# Designing a minibinder against ATPase P

The target was ATPase P from Candidatus Cloacimonadota, and the sequence used may represent one domain of the protein. The binding site lay mainly near its C-terminus, taking in a strand, the neighbouring helices and the tail of the chain.

Target sequence: MIEIDIPGVTNLNIKNVVFDVNGTLAVDGKIDSTTKKKLQDISHKVNVYILTADTYGTIFHEMKDTGINITKITPLDEAKQKEKFVKKLGEKKTIAVGNGANDALMLKTSALGICVIDREGAFVQSIQNADIVIFGKENVFELLENPKRIVATMRR

Starting binder, 81 residues: SEFELEFSGAEFDFRPDRLSKESARQLARVLRALLKKPDRGSDKRLAIYDGDFIVRIDLVDPSRKALRDALRRLEEYLRSS

The two are predicted to dock like this:
Amino acid sequence: MIEIDIPGVTNLNIKNVVFDVNGTLAVDGKIDSTTKKKLQDISHKVNVYILTADTYGTIFHEMKDTGINITKITPLDEAKQKEKFVKKLGEKKTIAVGNGANDALMLKTSALGICVIDREGAFVQSIQNADIVIFGKENVFELLENPKRIVATMRR
Amino acid sequence: SEFELEFSGAEFDFRPDRLSKESARQLARVLRALLKKPDRGSDKRLAIYDGDFIVRIDLVDPSRKALRDALRRLEEYLRSS
């Protein structure tokens, strides 16, 4: 559990972090070993979920030994599926992390929506729906590992 | 210590030369995305983090002139070297 008290804004009690995989965590369909380790480290504090279409099973194979939850998103209305998944987990206790067109709804509905911008960019509506925009995925992990930086980033 | 940049109405002292060129490019991308949203009444605060600095954008009322001015200064900075 990650506790975040943002003076003048809100108090968050986070139990879940949901990541979109493509464009956010993966490069060319692969999650590198540094990212995998960071996900495992965070999973000791909160439930970590990776959302993926993973048509060829590549992400399932890479992550099968990590204890990280992999949730398959089927074709058709992926944005709505991601939003419903966050709601099922409890939106008030869930951080959502993404960057693409099908992430905008889950970023909006989560307790804290994080849009990650890297070389591939981010979808305009995901930037617009986020509470935090982070440059570079490594800085996402820095924030999640150091809740005081979330407070500093969000305080009024 | 982190840099804190805040946009609020027309009052801001924006100094893009304190940003790396990469952070300036990404910030410009964010500002363009915010300017594409129709002028509306929803209060929204957006925070931006690059590992070293924090930018807070307060979207209370359309501060679109301030956003356009900040974007212009970023674009000038990106062209300057």

All complexes were modelled, so every structure and binding outcome here is a prediction rather than a measurement.

The binder's second strand paired with the target through backbone hydrogen bonds, from Ala47 to Asp131 and Val133, and from Tyr49 to Val133 and Phe135. Its first helix lay across Ile117, Val124, Ile127 and Phe135, while its third strand reached the tail. Residues numbered above 100 belong to the target, as does Val9; all others are the binder's. Each variant was built on and compared with the best design so far, called the reference.

## The paired strand and its flanks

The first variant combined Glu4 to Gln, Gln26 to Met, Ala33 to Gln and Leu46 to Ile, and it ranked far lower. The model could not place it reliably. Glu4 had no lasting target contact, but Gln26 had rested on Ile117 and Phe135, Ala33 on Val124 and Ile127, and Leu46 on Ala130 through Val133. Any of these mutations could have contributed.

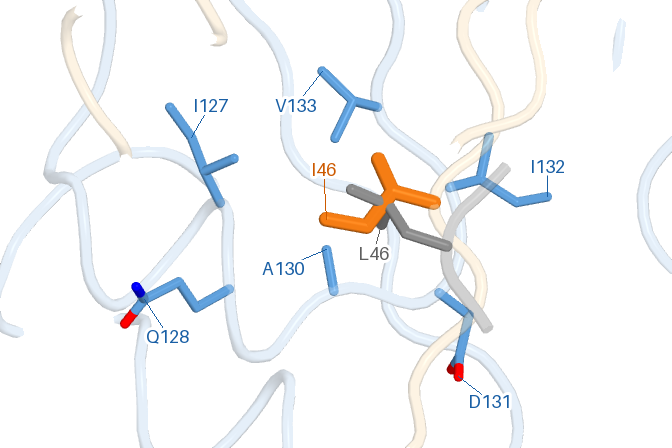
Leu46 to Ile beside target Ala130 to Val133, with the old side chain gray, the new one orange and target residues blue. In every panel, a dashed line is a polar contact in that particular model; the text counts only contacts that most of the models share.

Lys44 to Ala made a much poorer predicted binder, with no dependable docking position. The lysine had hydrogen-bonded to the backbone of Ala130. Alanine has neither the reach nor the amino group for that, suggesting that this bond helped anchor the loop leading into the strand.

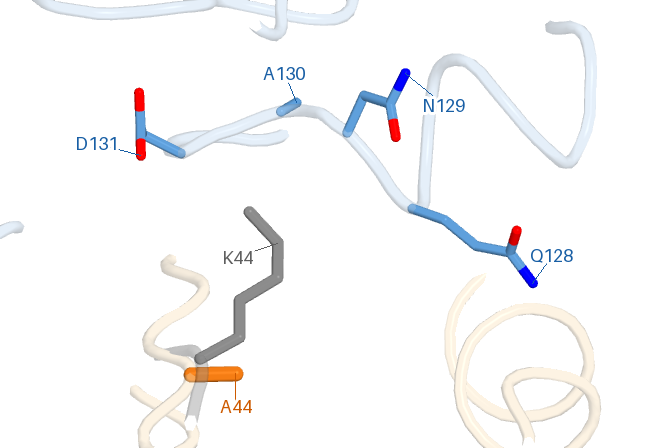
Lys44 to Ala near target Gln128, Asn129, Ala130 and Asp131.

Leu46 to Asn greatly impaired predicted binding and left the binder's placement uncertain. Leucine had covered the start of the target strand, including Ile132 and Val133. A polar amide probably made a poor substitute for that hydrophobic packing.

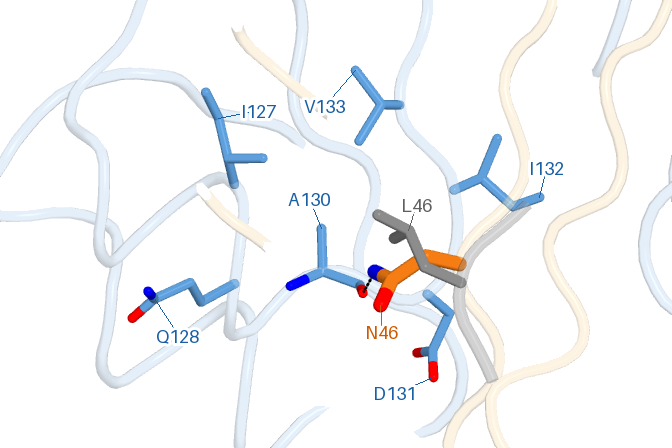
Leu46 to Asn beside target Ile127 and Ala130 to Val133.

With Arg56 to Asn, the ranking hardly moved, and the mutation was not kept. Arginine had hydrogen-bonded to the backbones of Ala152, Thr153 and Arg155, whereas asparagine engaged only Thr153. Relief of charge repulsion with Arg155 may have offset the lost bonds.

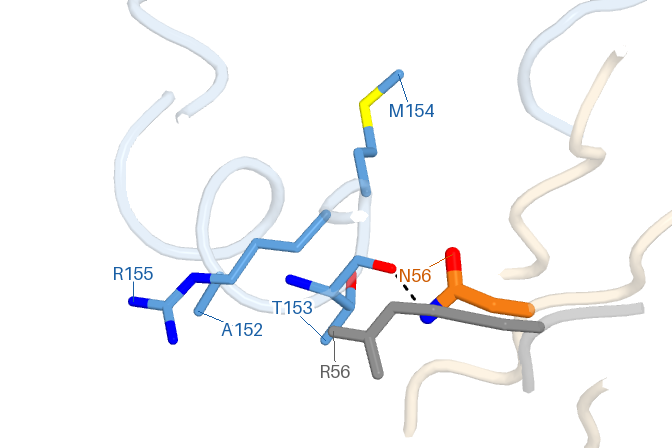
Arg56 to Asn beside target Ala152 to Arg155.

Gly51 to Ala weakened the modelled interaction. Both residues only grazed Asn139, while at Phe135 a contact from Phe53 appeared and one from Ser23 disappeared. These shifts offered no clear explanation.

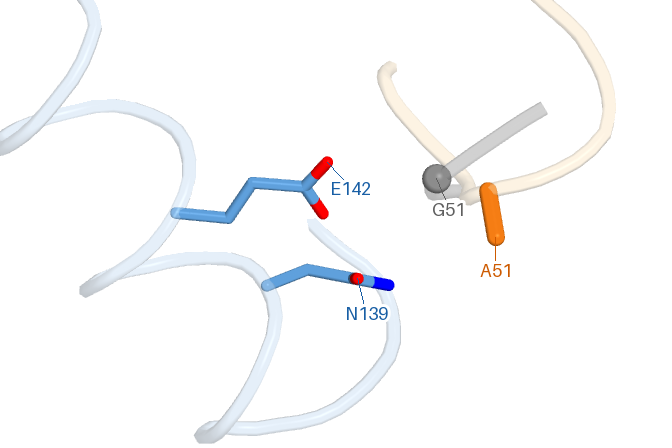
Gly51 to Ala near target Asn139 and Glu142.

## The first helix and the loop after it

Gln26 to Glu was far less likely to bind, by the model, which found no convincing complex. Glutamine had lain against Ile117 and Phe135. Glutamate is nearly the same shape, so its negative charge was the likely problem, close to a hydrophobic patch and to Asp118.

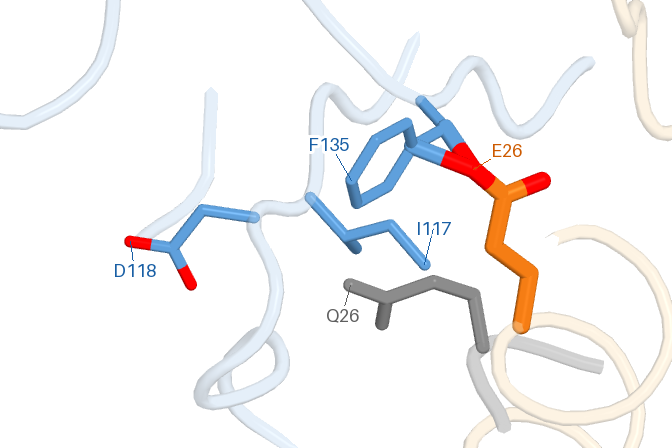
Gln26 to Glu near target Ile117, Asp118 and Phe135.

Gln26 to Lys ranked higher and became the reference. Lysine kept the Phe135 contact but left Ile117; elsewhere, Glu2 gained a salt bridge to Arg155 and Ser23 lost touch with Phe135. Lysine's hydrocarbon stem can lie on an aromatic ring, and its positive tip may have suited the neighbourhood of Asp118, although no salt bridge formed there.

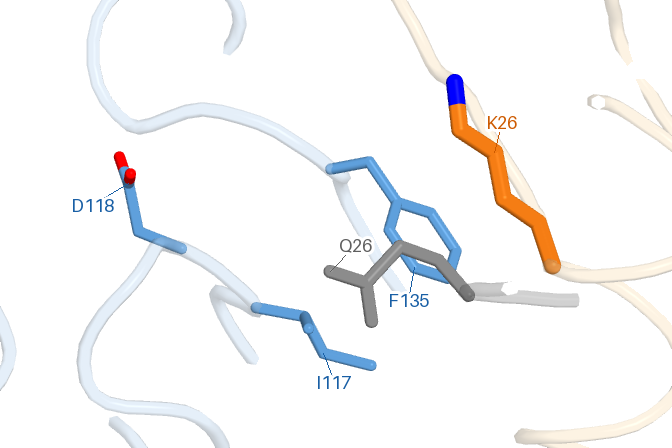
Gln26 to Lys near target Ile117, Asp118 and Phe135.

Pairing Lys37 to Leu with Asp50 to Tyr sharply impaired predicted binding. Lys37 had leaned on Gln128, and the backbone of Asp50 had hydrogen-bonded to Asn139. With no trustworthy model of the new complex, the two effects could not be separated.

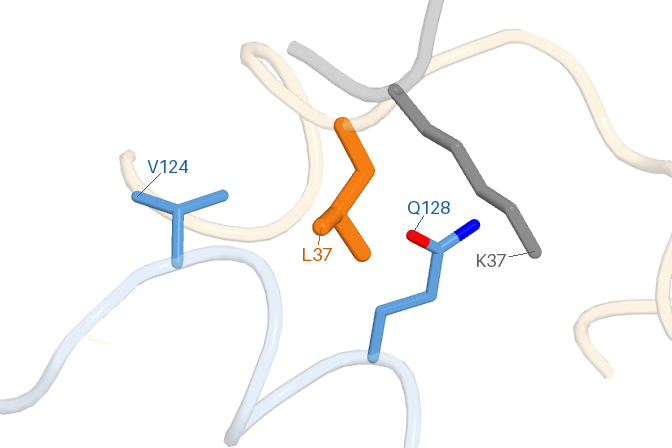
Lys37 to Leu near target Val124 and Gln128.

A variant carrying Lys44 to Asp, Leu46 to Ile, Asp50 to Tyr and Ile54 to Met ranked far below the reference, and its binding mode was unresolved. Aspartate could not donate Lys44's hydrogen bonds to the Gln128 and Ala130 backbones, and it put negative charge near Asp131. That was only one possible cause, since the other positions had contacted the target strand, Asn139 and Thr153.

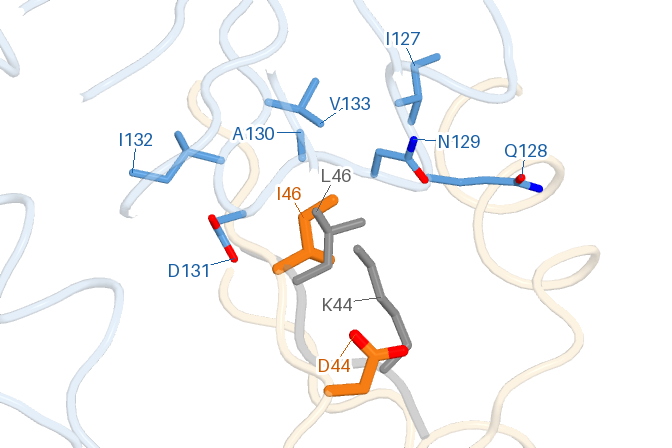
Leu46 to Ile and Lys44 to Asp along target Ile127 to Val133.

Arg45 to Tyr gave a poorer predicted binder. Arginine had sat against the similarly charged Arg156, whereas tyrosine contacted Met154 through Arg156 and hydrogen-bonded to the Arg155 backbone. However, Leu46 lost Ala130, and Glu2 switched its salt bridge from Arg155 to Arg149. A better local fit may have come at the expense of neighbouring contacts.

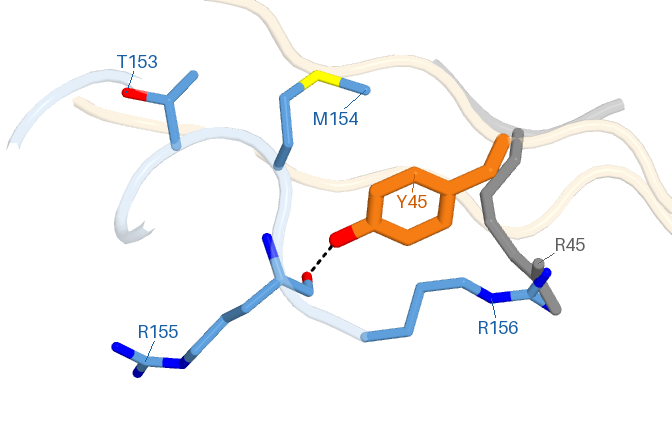
Arg45 to Tyr beside target Thr153 to Arg156.

After Leu34 to Gln, the modelled interaction became much weaker, and no well-defined complex emerged. Leucine had only brushed Gln128, too little to explain the result. It may instead have helped hold the binder's helix against its own core.

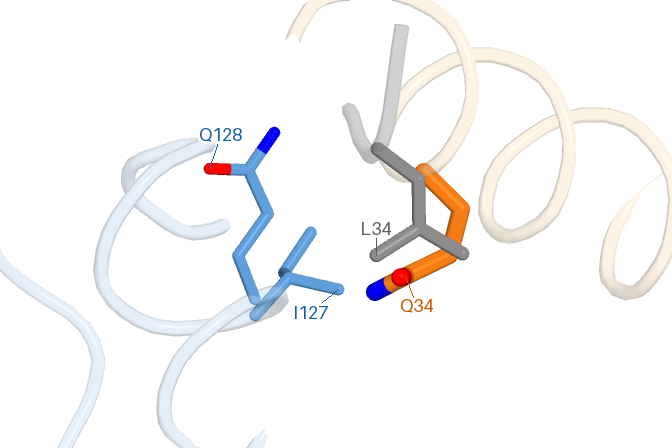
Leu34 to Gln near target Ile127 and Gln128.

## The target's tail and the helix-facing patch

Asp58 to Gly together with Pro62 to Glu improved predicted binding, and both were carried forward. Asp58's salt bridge to Arg156 was lost, as was Glu2's to Arg155, and position 62 had no lasting target contact in either form. Meanwhile, Lys44 gained a salt bridge to Asp131 and a hydrogen bond to the Asn129 backbone, and Arg45 reached Val9. The benefit may therefore have been indirect, and neither mutation could be credited alone.

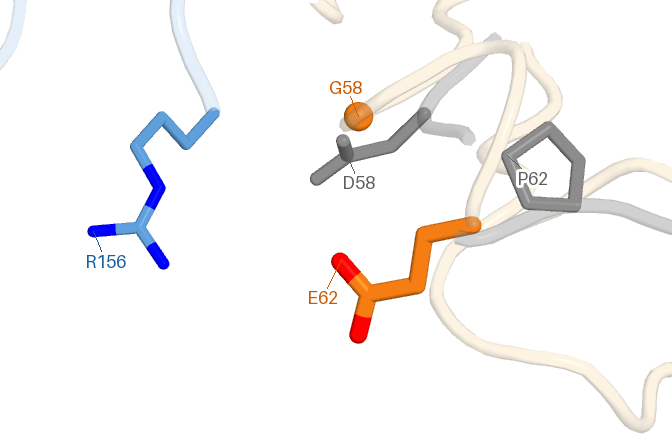
Asp58 to Gly and Pro62 to Glu, with target Arg156.

Lys26 to Leu ranked lower. Leucine touched Ile117 as well as Phe135, and Glu22 gained a salt bridge to Arg119, though Arg45 left Val9. Added contacts thus did not guarantee a better prediction. Together with the glutamate result, this suggested that position 26 benefited from positive charge.

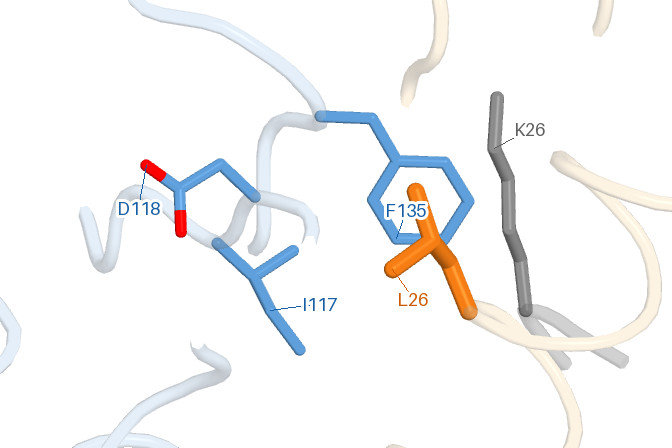
Lys26 to Leu near target Ile117, Asp118 and Phe135.

The combination of Lys26 to Tyr and Lys37 to Leu was a far poorer predicted binder that the model could not dock with any certainty. It removed two positive charges, one over Phe135 and one just reaching Gln128. Leu37 had now featured in two steep declines, but never alone.

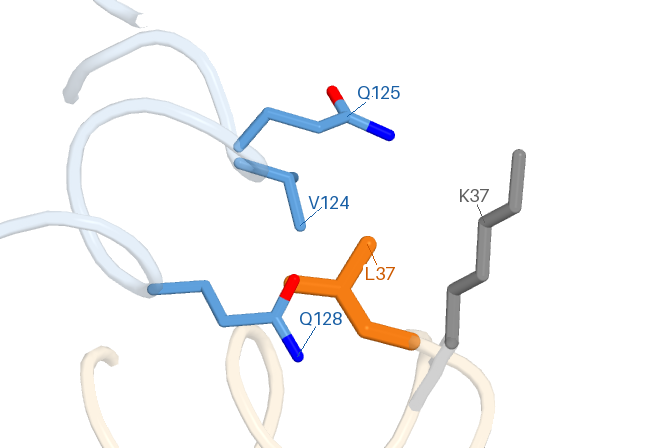
Lys37 to Leu near target Val124, Gln125 and Gln128.

## The loops and the ends of the paired strand

Gly41 to Leu left predicted binding about the same and was set aside. Neither residue held a steady contact with the target. Lys44 traded its bonds to Asn129 and Asp131 for one to the Gln128 backbone, while Glu2 regained Arg155, shifts that may have balanced out.

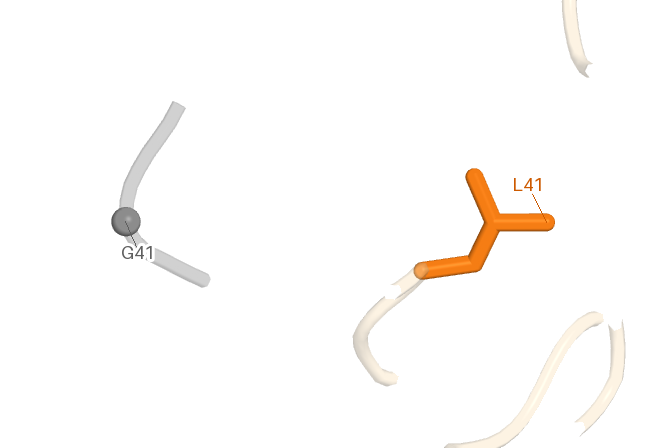
Gly41 to Leu, with the old binder laid onto the new pose and no target residue close enough to draw.

Leu34 to Ile, Lys37 to Ile, Lys44 to Glu and Asp50 to Gly together weakened the modelled interaction greatly. Glu44 lost lysine's bonds to Asn129 and Asp131, and Gly50 barely reached Phe135 and Asn139. Ile37 settled against Val124 and Gln128, but Ile34 only skimmed Ile127, and Ala33 came away from Val124 and Ile127. The charge reversal at 44 fitted earlier results, although it was not isolated.

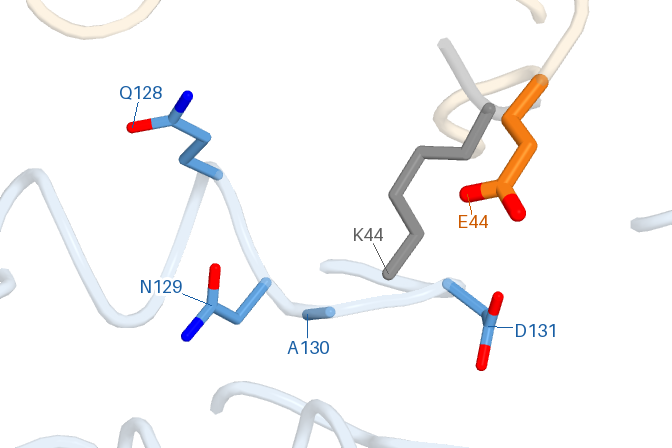
Lys44 to Glu near target Gln128 to Asp131.

Gly51 to Pro ranked level with the reference, which stayed in place. Proline made fuller contact with Asn139, but Leu46 lost Ile132, Asp50 lost Phe135 and Arg45 lost Val9. Since alanine had ranked lower and proline had not, this loop position did not simply demand the smallest residue.

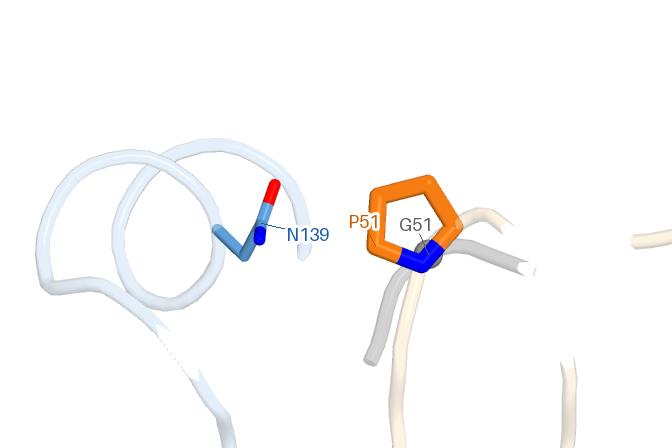
Gly51 to Pro beside target Asn139.

Tyr49 to Met with Ile54 to Leu was about as likely to bind, by the model, and was not adopted. Methionine lost tyrosine's hydrogen bonds to Glu142 and Arg149 and its contacts with Asn139 and Leu143. It kept Ile134, added Ile132 and preserved the backbone pairing, while Leu54 still rested on Thr153. Strand pairing and hydrophobic cover apparently mattered more than the tyrosine hydroxyl.

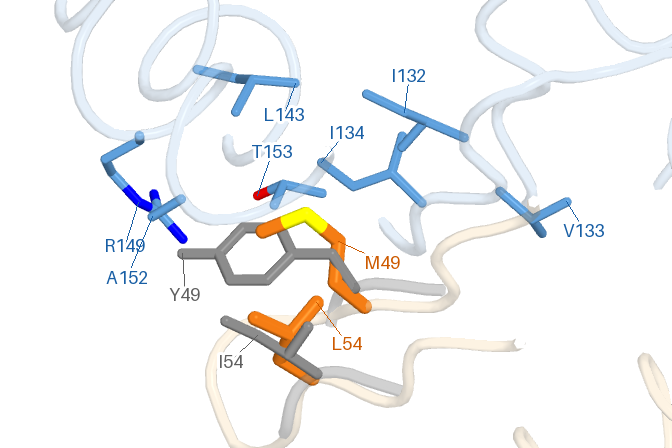
Tyr49 to Met and Ile54 to Leu near target Ile132 to Ile134, Leu143, Arg149 and Thr153.

A variant joining Gly41 to Leu, Ser42 to Glu, Gly51 to Pro and Arg73 to Glu ranked higher and became the reference. Only Pro51 made steady contact with the target, at Asn139. The Lys36 backbone gained a hydrogen bond to Gln128, while Leu46 lost Asp131 and Ile132 and Lys44 lost its bond to Asn129. Leu41 and Pro51 had each been neutral alone, so the gain may have come from the glutamates or from the combination; the contacts did not settle it.

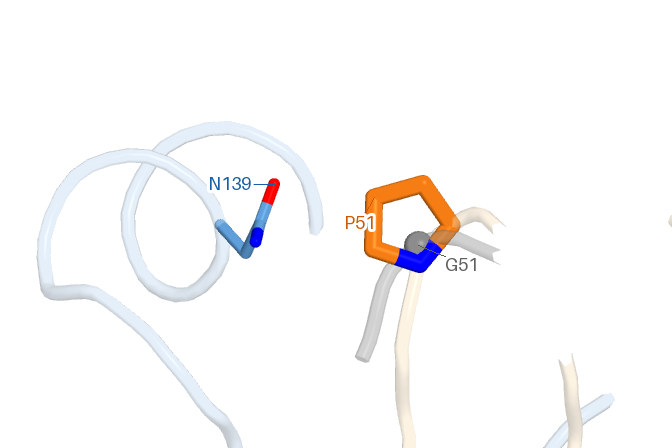
Gly51 to Pro against target Asn139.

## The whole interface

That variant was the best overall, ranking far above the start with a confidently predicted interface. It carried Lys26, Leu41, Glu42, Pro51, Gly58, Glu62 and Glu73.

Final binder: SEFELEFSGAEFDFRPDRLSKESARKLARVLRALLKKPDRLEDKRLAIYDPDFIVRIGLVDESRKALRDALRELEEYLRSS

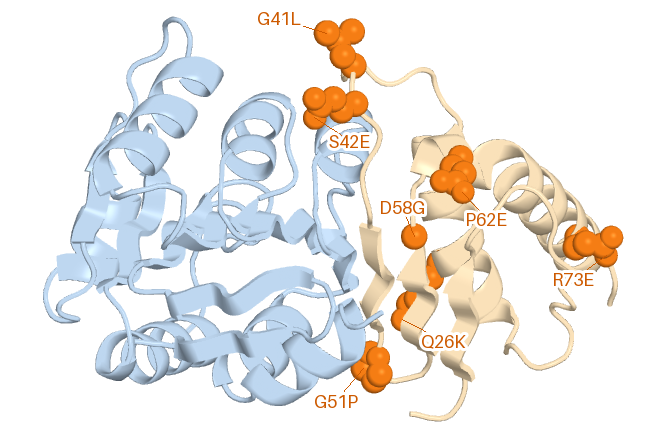
The final complex, with the target pale blue, the binder pale orange and side chains that differ from the start as orange spheres.

The predictions favored a binder that paired its backbone with the target strand at positions 47 and 49, while Val30 and Ala33 laid small hydrophobic side chains on Phe135, Val124 and Ile127. They favored lysine at 26 over Phe135, lysine at 44 beside Ala130 and Asp131, and leucine at 46 against Val133. Position 49 accepted tyrosine or methionine over Ile134, position 51 glycine or proline, and position 56 either hydrogen-bond donor tried.

The clearest things to avoid, by the model, were negative charge at 26, loss of the lysine at 44, and polar amides in place of Leu34 or Leu46. Leucine at 26, tyrosine at 45 and alanine at 51 carried smaller penalties, and replacing Lys37 or Asp50 remained suspect but was never tested alone.